The binder covers a patch of strands and adjoining loops on a carbohydrate-binding module family 13 protein from Scleroderma citrinum Foug A. This surface offers aliphatic side chains for packing and exposed backbone for hydrogen bonding.

Target sequence: MSDPCGLKPGYYYITNRYDQCVGACHSKIVVKGEKTRFCVKKIQGPTCLYQITLDNDYIQHNGSLVNAGHINQLWVIEQWGQVYSVKEAGTDLAWTDPGSAGNPVSHDRQLYLSSLNAALPQQQFKFNKV

Starting minibinder, 85 residues: NELRRLAREYGRASPAEKKRIFRRIYELVRRLAREKGLSADPVAENGRFYLNLKSADGSQRVRIAARKAEELAGHFDALLEMAAQ

A model of the two together, with the target as the first chain:
Amino acid sequence: MSDPCGLKPGYYYITNRYDQCVGACHSKIVVKGEKTRFCVKKIQGPTCLYQITLDNDYIQHNGSLVNAGHINQLWVIEQWGQVYSVKEAGTDLAWTDPGSAGNPVSHDRQLYLSSLNAALPQQQFKFNKV
Amino acid sequence: NELRRLAREYGRASPAEKKRIFRRIYELVRRLAREKGLSADPVAENGRFYLNLKSADGSQRVRIAARKAEELAGHFDALLEMAAQ
Repeated sequence: MSDPCGLKPGYYYITNRYDQCVGACHSKIVVKGEKTRFCVKKIQGPTCLYQITLDNDYIQHNGSLVNAGHINQLWVIEQWGQVYSVKEAGTDLAWTDPGSAGNPVSHDRQLYLSSLNAALPQQQFKFNKV
Repeated sequence: NELRRLAREYGRASPAEKKRIFRRIYELVRRLAREKGLSADPVAENGRFYLNLKSADGSQRVRIAARKAEELAGHFDALLEMAAQ
């Protein structure tokens, strides 16, 4: 039986669909120019539930903004062909890049949560196994 | 697994029965967490289930929500093991 979730545990570089790197700046999870190694762990059970960490911090959210911190927030990560969506567990709120392909990477381009739209490229991410 | 059974009963229950069944889920979840040295505060609200698992020093070892009680029940053993580490 194949794993319906698609994402194996391990270390990953994460990018948006345009191969711009996701990383951290002073605990904000942002789209920036250098690779950042995230640890992804799978939580056994009936849904595609994962923990994401960066160094000793959990990837969490504060309000709508995605950040690194001390709260072990769990995420539903689902594969859509070559890309993934990342949702707050129990909701339809997904990681969203506030920029587009034509916008520069920035320490202020912080990921935020908004309602998942399968056609919206700003909610599509790649997990590149390290 | 008693938690999975209670979660299924909750899903099938009338609104009046849901309150009674949730109280049993609440008590069971808190007891199971306490056996691992954790505190738990399960909440059913707005059609969702929330669970925070905290260590004795107050650190939040797990934060999760789900739309069905059965989903949380199905993950619960793994969540306890993660939080207890």

The binder's third strand pairs with the backbone of target N72, L74 and G90, while its third helix lies across target I43, L49 and the Q44–T47 loop. Below, residues belong to the binder unless marked as the target's. All structures and binding effects described here are inferred by computation, not observed. The working design, initially the starting sequence, is the best found so far and the parent of each mutant.

## Mutant L79Y

L79, in the third helix, rests against target I43. Carrying L79Y, the design is probably a far weaker binder than its parent. No reliable bound structure emerges, perhaps because tyrosine is too bulky for the space leucine occupies.

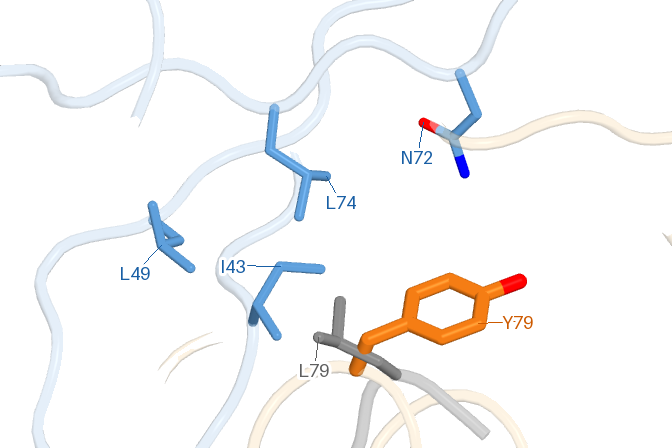
L79Y near target I43, L49 and L74, with the old side chain gray, the new one orange and target residues blue. Each close-up shows one of several predicted models, with close polar atoms joined by dashes; the text goes by what most predictions agree on, which may be fewer bonds.

## Mutant Q60N/M82E

Loop residue Q60 has no steady partner, whereas helical M82 touches target I43, Q51 and L74. The Q60N/M82E variant, set against the working design, is predicted to bind more weakly. Its placement is uncertain. A charge beside hydrophobic residues is a plausible cause, although the two replacements are not separated.

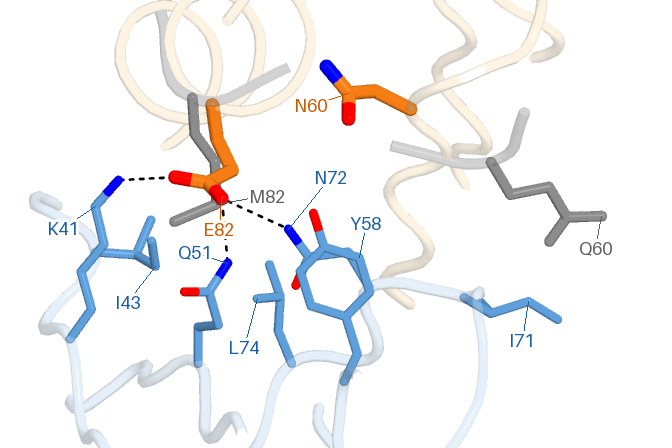
Q60N and M82E with target I43, Q51, Y58 and L74.

## Mutant A66F

A66, in the third strand, only grazes target G90. The A66F replacement boosts predicted affinity and enters the working design. The new ring reaches target L49, and its hydrophobic bulk may improve packing at the interface or within the binder itself.

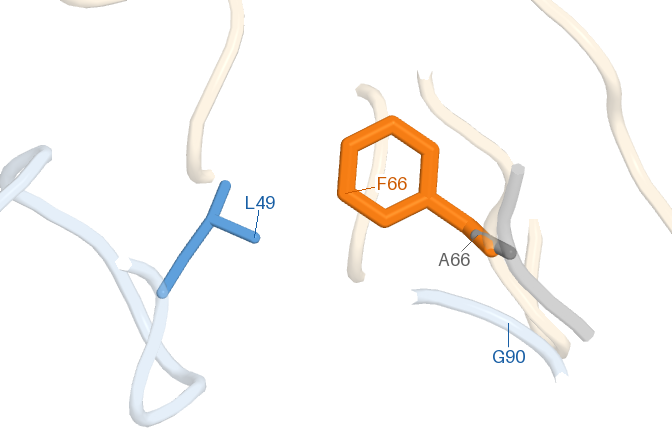
A66F beside target L49 and G90.

## Mutant A65S/H75F

Strand residue A65 shares a backbone hydrogen bond with target G90. Helical H75 lies against target G45, P46, T47 and L49, and hydrogen-bonds to the target's T47 side chain and I43, Q44 and T47 backbone. Carrying A65S and H75F, the binder probably binds far more weakly than the working design. It cannot be placed reliably. Phenylalanine's lack of ring nitrogens for those bonds is a likely reason, though serine may contribute.

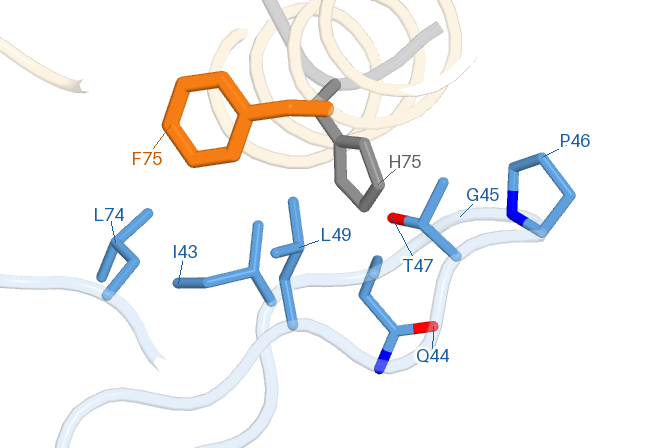
H75F against target I43–T47 and L49.

## Mutant H75M

Here H75, with its hydrogen bonds to the target loop, is replaced alone. The H75M variant, set against the working design, is a far weaker binder in the prediction. No dependable complex results, suggesting that a flexible hydrophobic chain cannot substitute for a polar ring here.

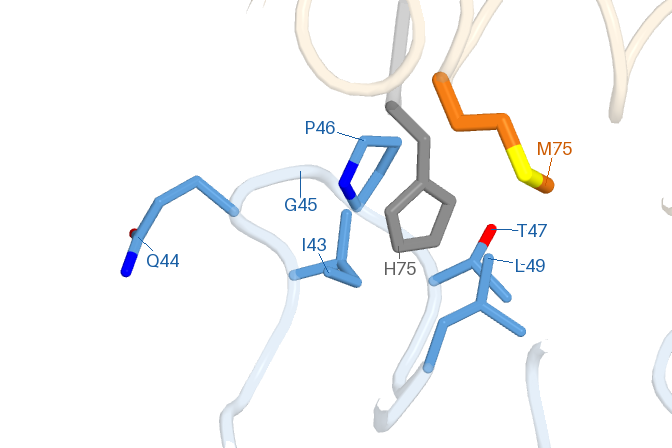
H75M at the target's Q44–T47 loop.

## Mutant R67F/E71H

Loop residue R67 touches target G90 and T91 and forms a salt bridge with target D92, while helical E71 meets target T47. Together, R67F and E71H boost computed affinity, and both are carried forward. F67 keeps the packing without the salt bridge, and H71 still meets target T47. Flat rings may suit these loop surfaces, but neither replacement can be credited alone.

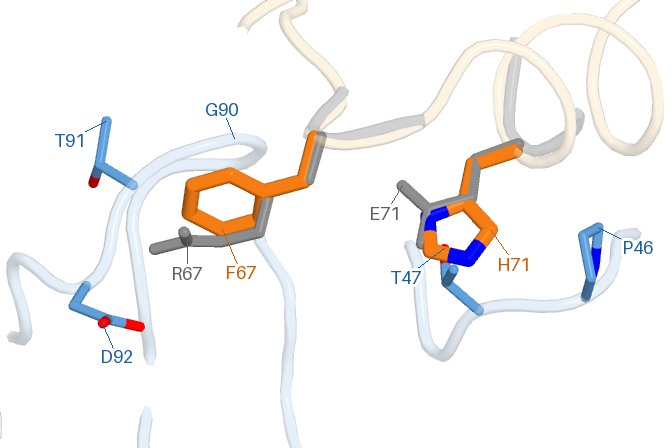
R67F and E71H with target P46, T47 and G90–D92.

## Mutant A65G

A65 bonds to target G90 through its backbone. Carrying A65G, the binder probably binds about as well as the working design, which retains alanine. Glycine keeps that bond and adds one to target A89, while I64 loses contact with target A89 and F66 with target L49. These changes may offset one another.

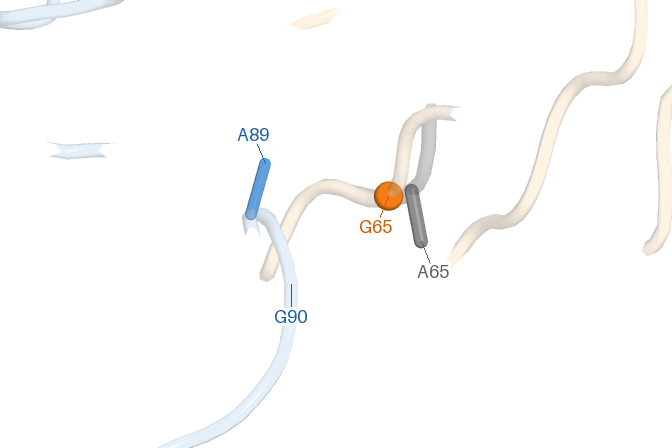
A65G alongside target A89 and G90.

## Mutant R61Q/L79F

R61, in the third strand, pairs its backbone with that of target N72, and L79 contacts target I43. The R61Q/L79F variant is expected to bind far more weakly than the working design. Its bound arrangement is unresolved. The parallel with L79Y suggests that an aromatic ring crowds position 79, although an effect of R61Q cannot be excluded.

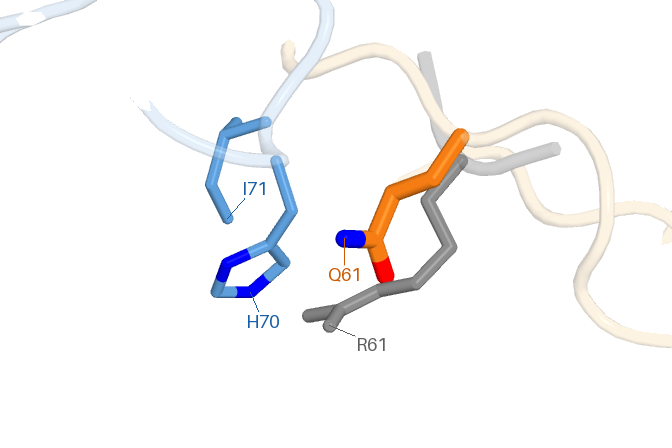
R61Q near target H70 and I71.

## Mutant A65P/H75M

A65 hydrogen-bonds to target G90, and H75 to the target's Q44–T47 loop. Combining A65P with H75M severely compromises predicted affinity. The model yields no trustworthy complex. Proline lacks the amide hydrogen used in strand pairing, but H75M alone already causes a large loss, so the cost of proline is unknown.

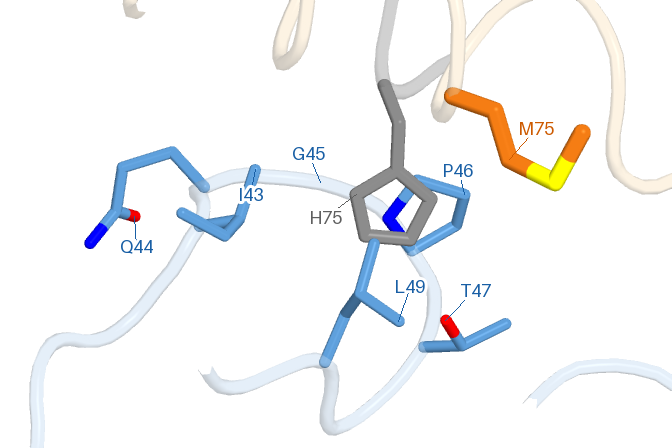
H75M laid onto the earlier design's pose, beside target I43–T47 and L49.

## Mutant H71E/H75L

Both histidines touch target T47, and H75 also bonds to the target backbone. Carrying the reversion H71E together with H75L, the design is probably a much weaker binder than its parent. Its position on the target is again uncertain. Leucine's side chain cannot hydrogen-bond, which fits the other losses at position 75, though the reversion may add to the cost.

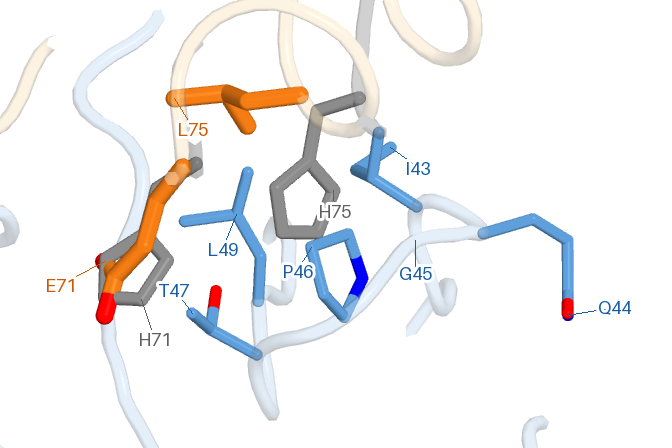
H71E and H75L laid onto the earlier design's pose, near target P46, T47 and L49.

## Mutant R48I

R48, in the second strand, only brushes target G90 and T91 in the working design. Set against that design, the R48I variant is modelled as a weaker binder. Isoleucine also makes marginal contact with target G90, so the contacts do not explain the loss.

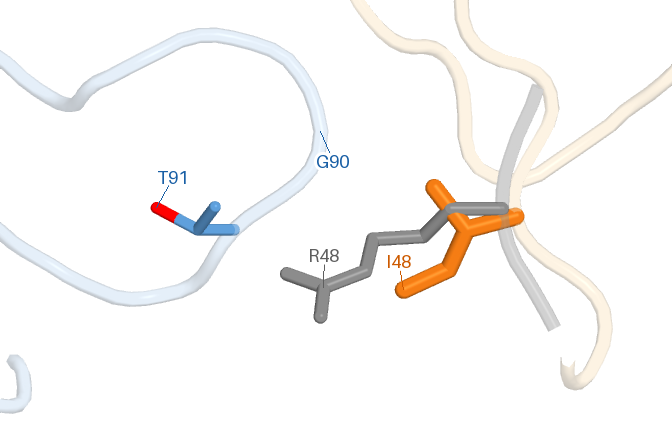
R48I near target G90 and T91.

## Mutant I64M/A65L

In the third strand, I64 nestles against target L49, L74 and A89, and A65 bonds to target G90. The I64M and A65L replacements greatly compromise computed affinity. L65 adds packing against target G90 and M82 reaches target N72, but M64 loses target A89 and R63 loses its backbone bond to target L74. Either new side chain may distort the strand pairing.

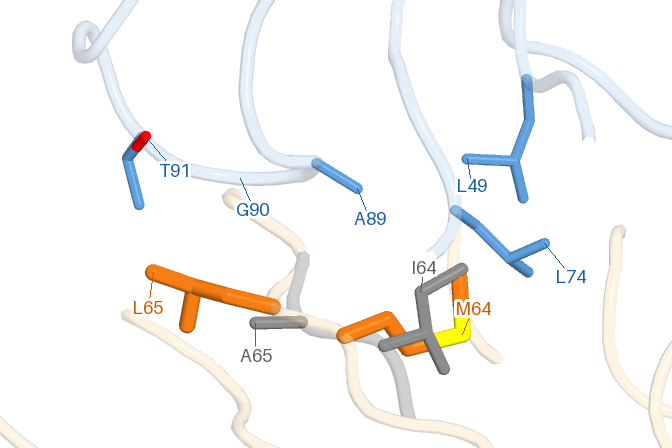
I64M and A65L among target L49, L74, A89 and G90.

## Mutant M82A

M82, near the end of the third helix, covers target I43 and L74. Carrying M82A, the binder probably holds the target far more weakly than the working design does. Alanine merely skims target I43 and N72. As with the glutamate mutant, the likely deficit is a long nonpolar side chain.

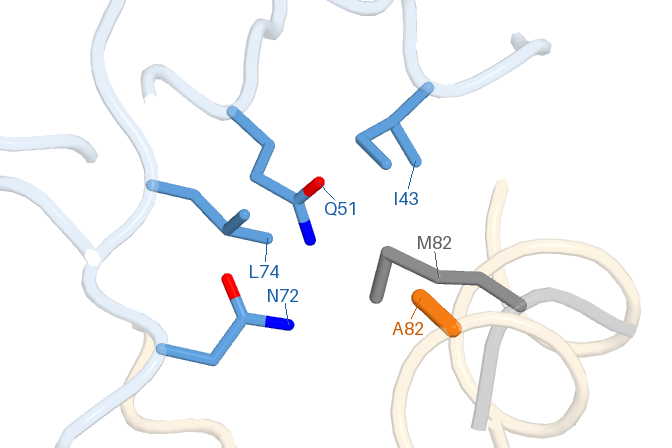
M82A with target I43, N72 and L74.

## Mutant R61N

R61 engages target N72 backbone to backbone. The R61N variant, set against the working design, is predicted to be a stronger binder and takes its place. Asparagine preserves the bond, while F66 loses contact with target L49. These contacts leave the gain unexplained, but suggest that F66 need not touch that leucine.

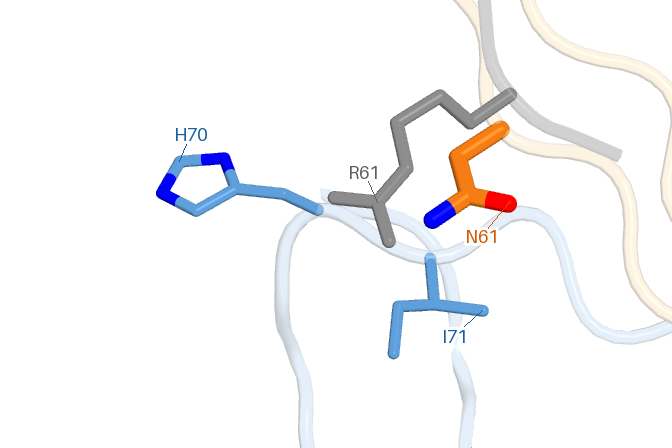
R61N beside target H70 and I71.

## Mutant H71Q

H71 now leans on both target P46 and T47. The H71Q replacement compromises modelled affinity. Glutamine retains only target T47, although F66 regains target L49. The histidine ring may cover this proline-containing loop better than a flexible polar chain does.

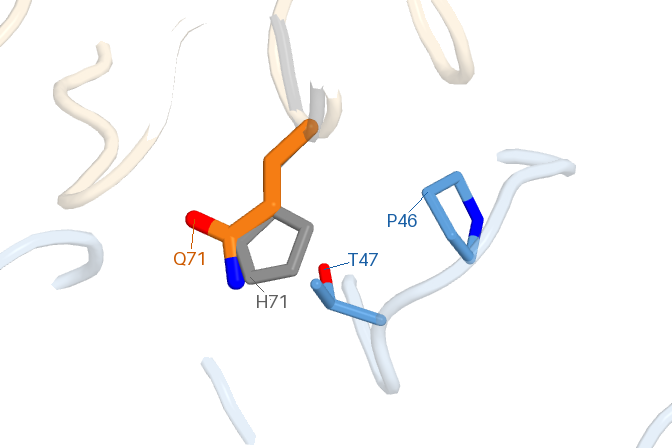
H71Q facing target P46 and T47.

## Mutant R48T/Q60H

In the current working design, R48 hydrogen-bonds to the backbone of target G90, and Q60 to target Y58. Carrying R48T and Q60H, the design is probably a far weaker binder. T48 scarcely reaches target G90 and H60 has no steady partner, although F66 again meets target L49. Losing both hydrogen bonds may be responsible, in unknown proportions.

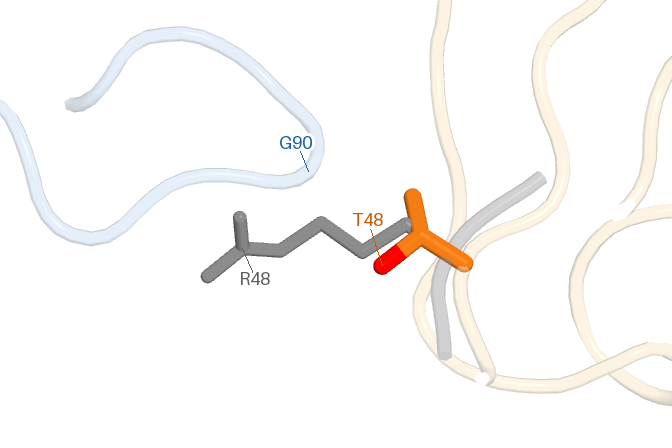
R48T next to target G90.

## What the surface favors

The best design overall carries R61N, A66F, R67F and E71H. It is predicted to bind far more strongly than the starting design, through a confidently modelled interface.

Final sequence: NELRRLAREYGRASPAEKKRIFRRIYELVRRLAREKGLSADPVAENGRFYLNLKSADGSQNVRIAFFKAEHLAGHFDALLEMAAQ

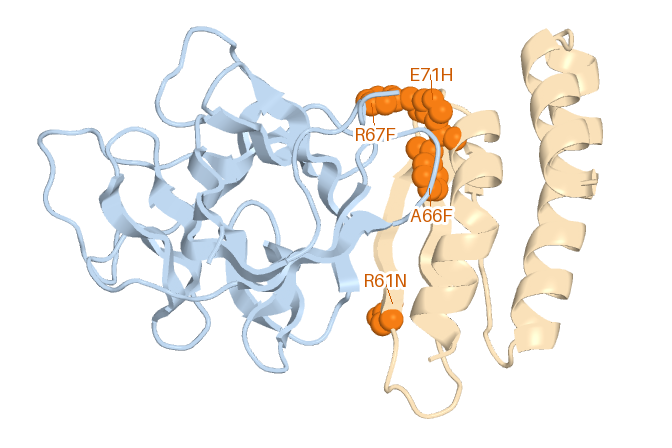
The final complex, with the target pale blue, the binder pale orange and side chains that differ from the start as orange spheres.

The predictions favor a binder that hydrogen-bonds to the target's backbone while covering its aliphatic patch. Along the third strand, N61, R63 and A65 pair with target N72, L74 and G90, and V62 and I64 supply hydrophobic packing. Asparagine is preferred to arginine at 61, alanine or glycine suits 65, and phenylalanine improves on alanine at 66. F67 is supported only in combination with H71, and arginine remains the best residue tried at 48.

On the helix, the predictions favor histidine at 75 for its hydrogen bonds to the target loop, histidine at 71 against target P46 and T47, and the nonpolar L79 and M82 over target I43 and L74. They argue against nonpolar replacements at 75, aromatic rings at 79 and a short side chain at 82. On the weaker evidence of double mutants, they also disfavor an acidic residue at 82 and the combination of methionine at 64 with leucine at 65.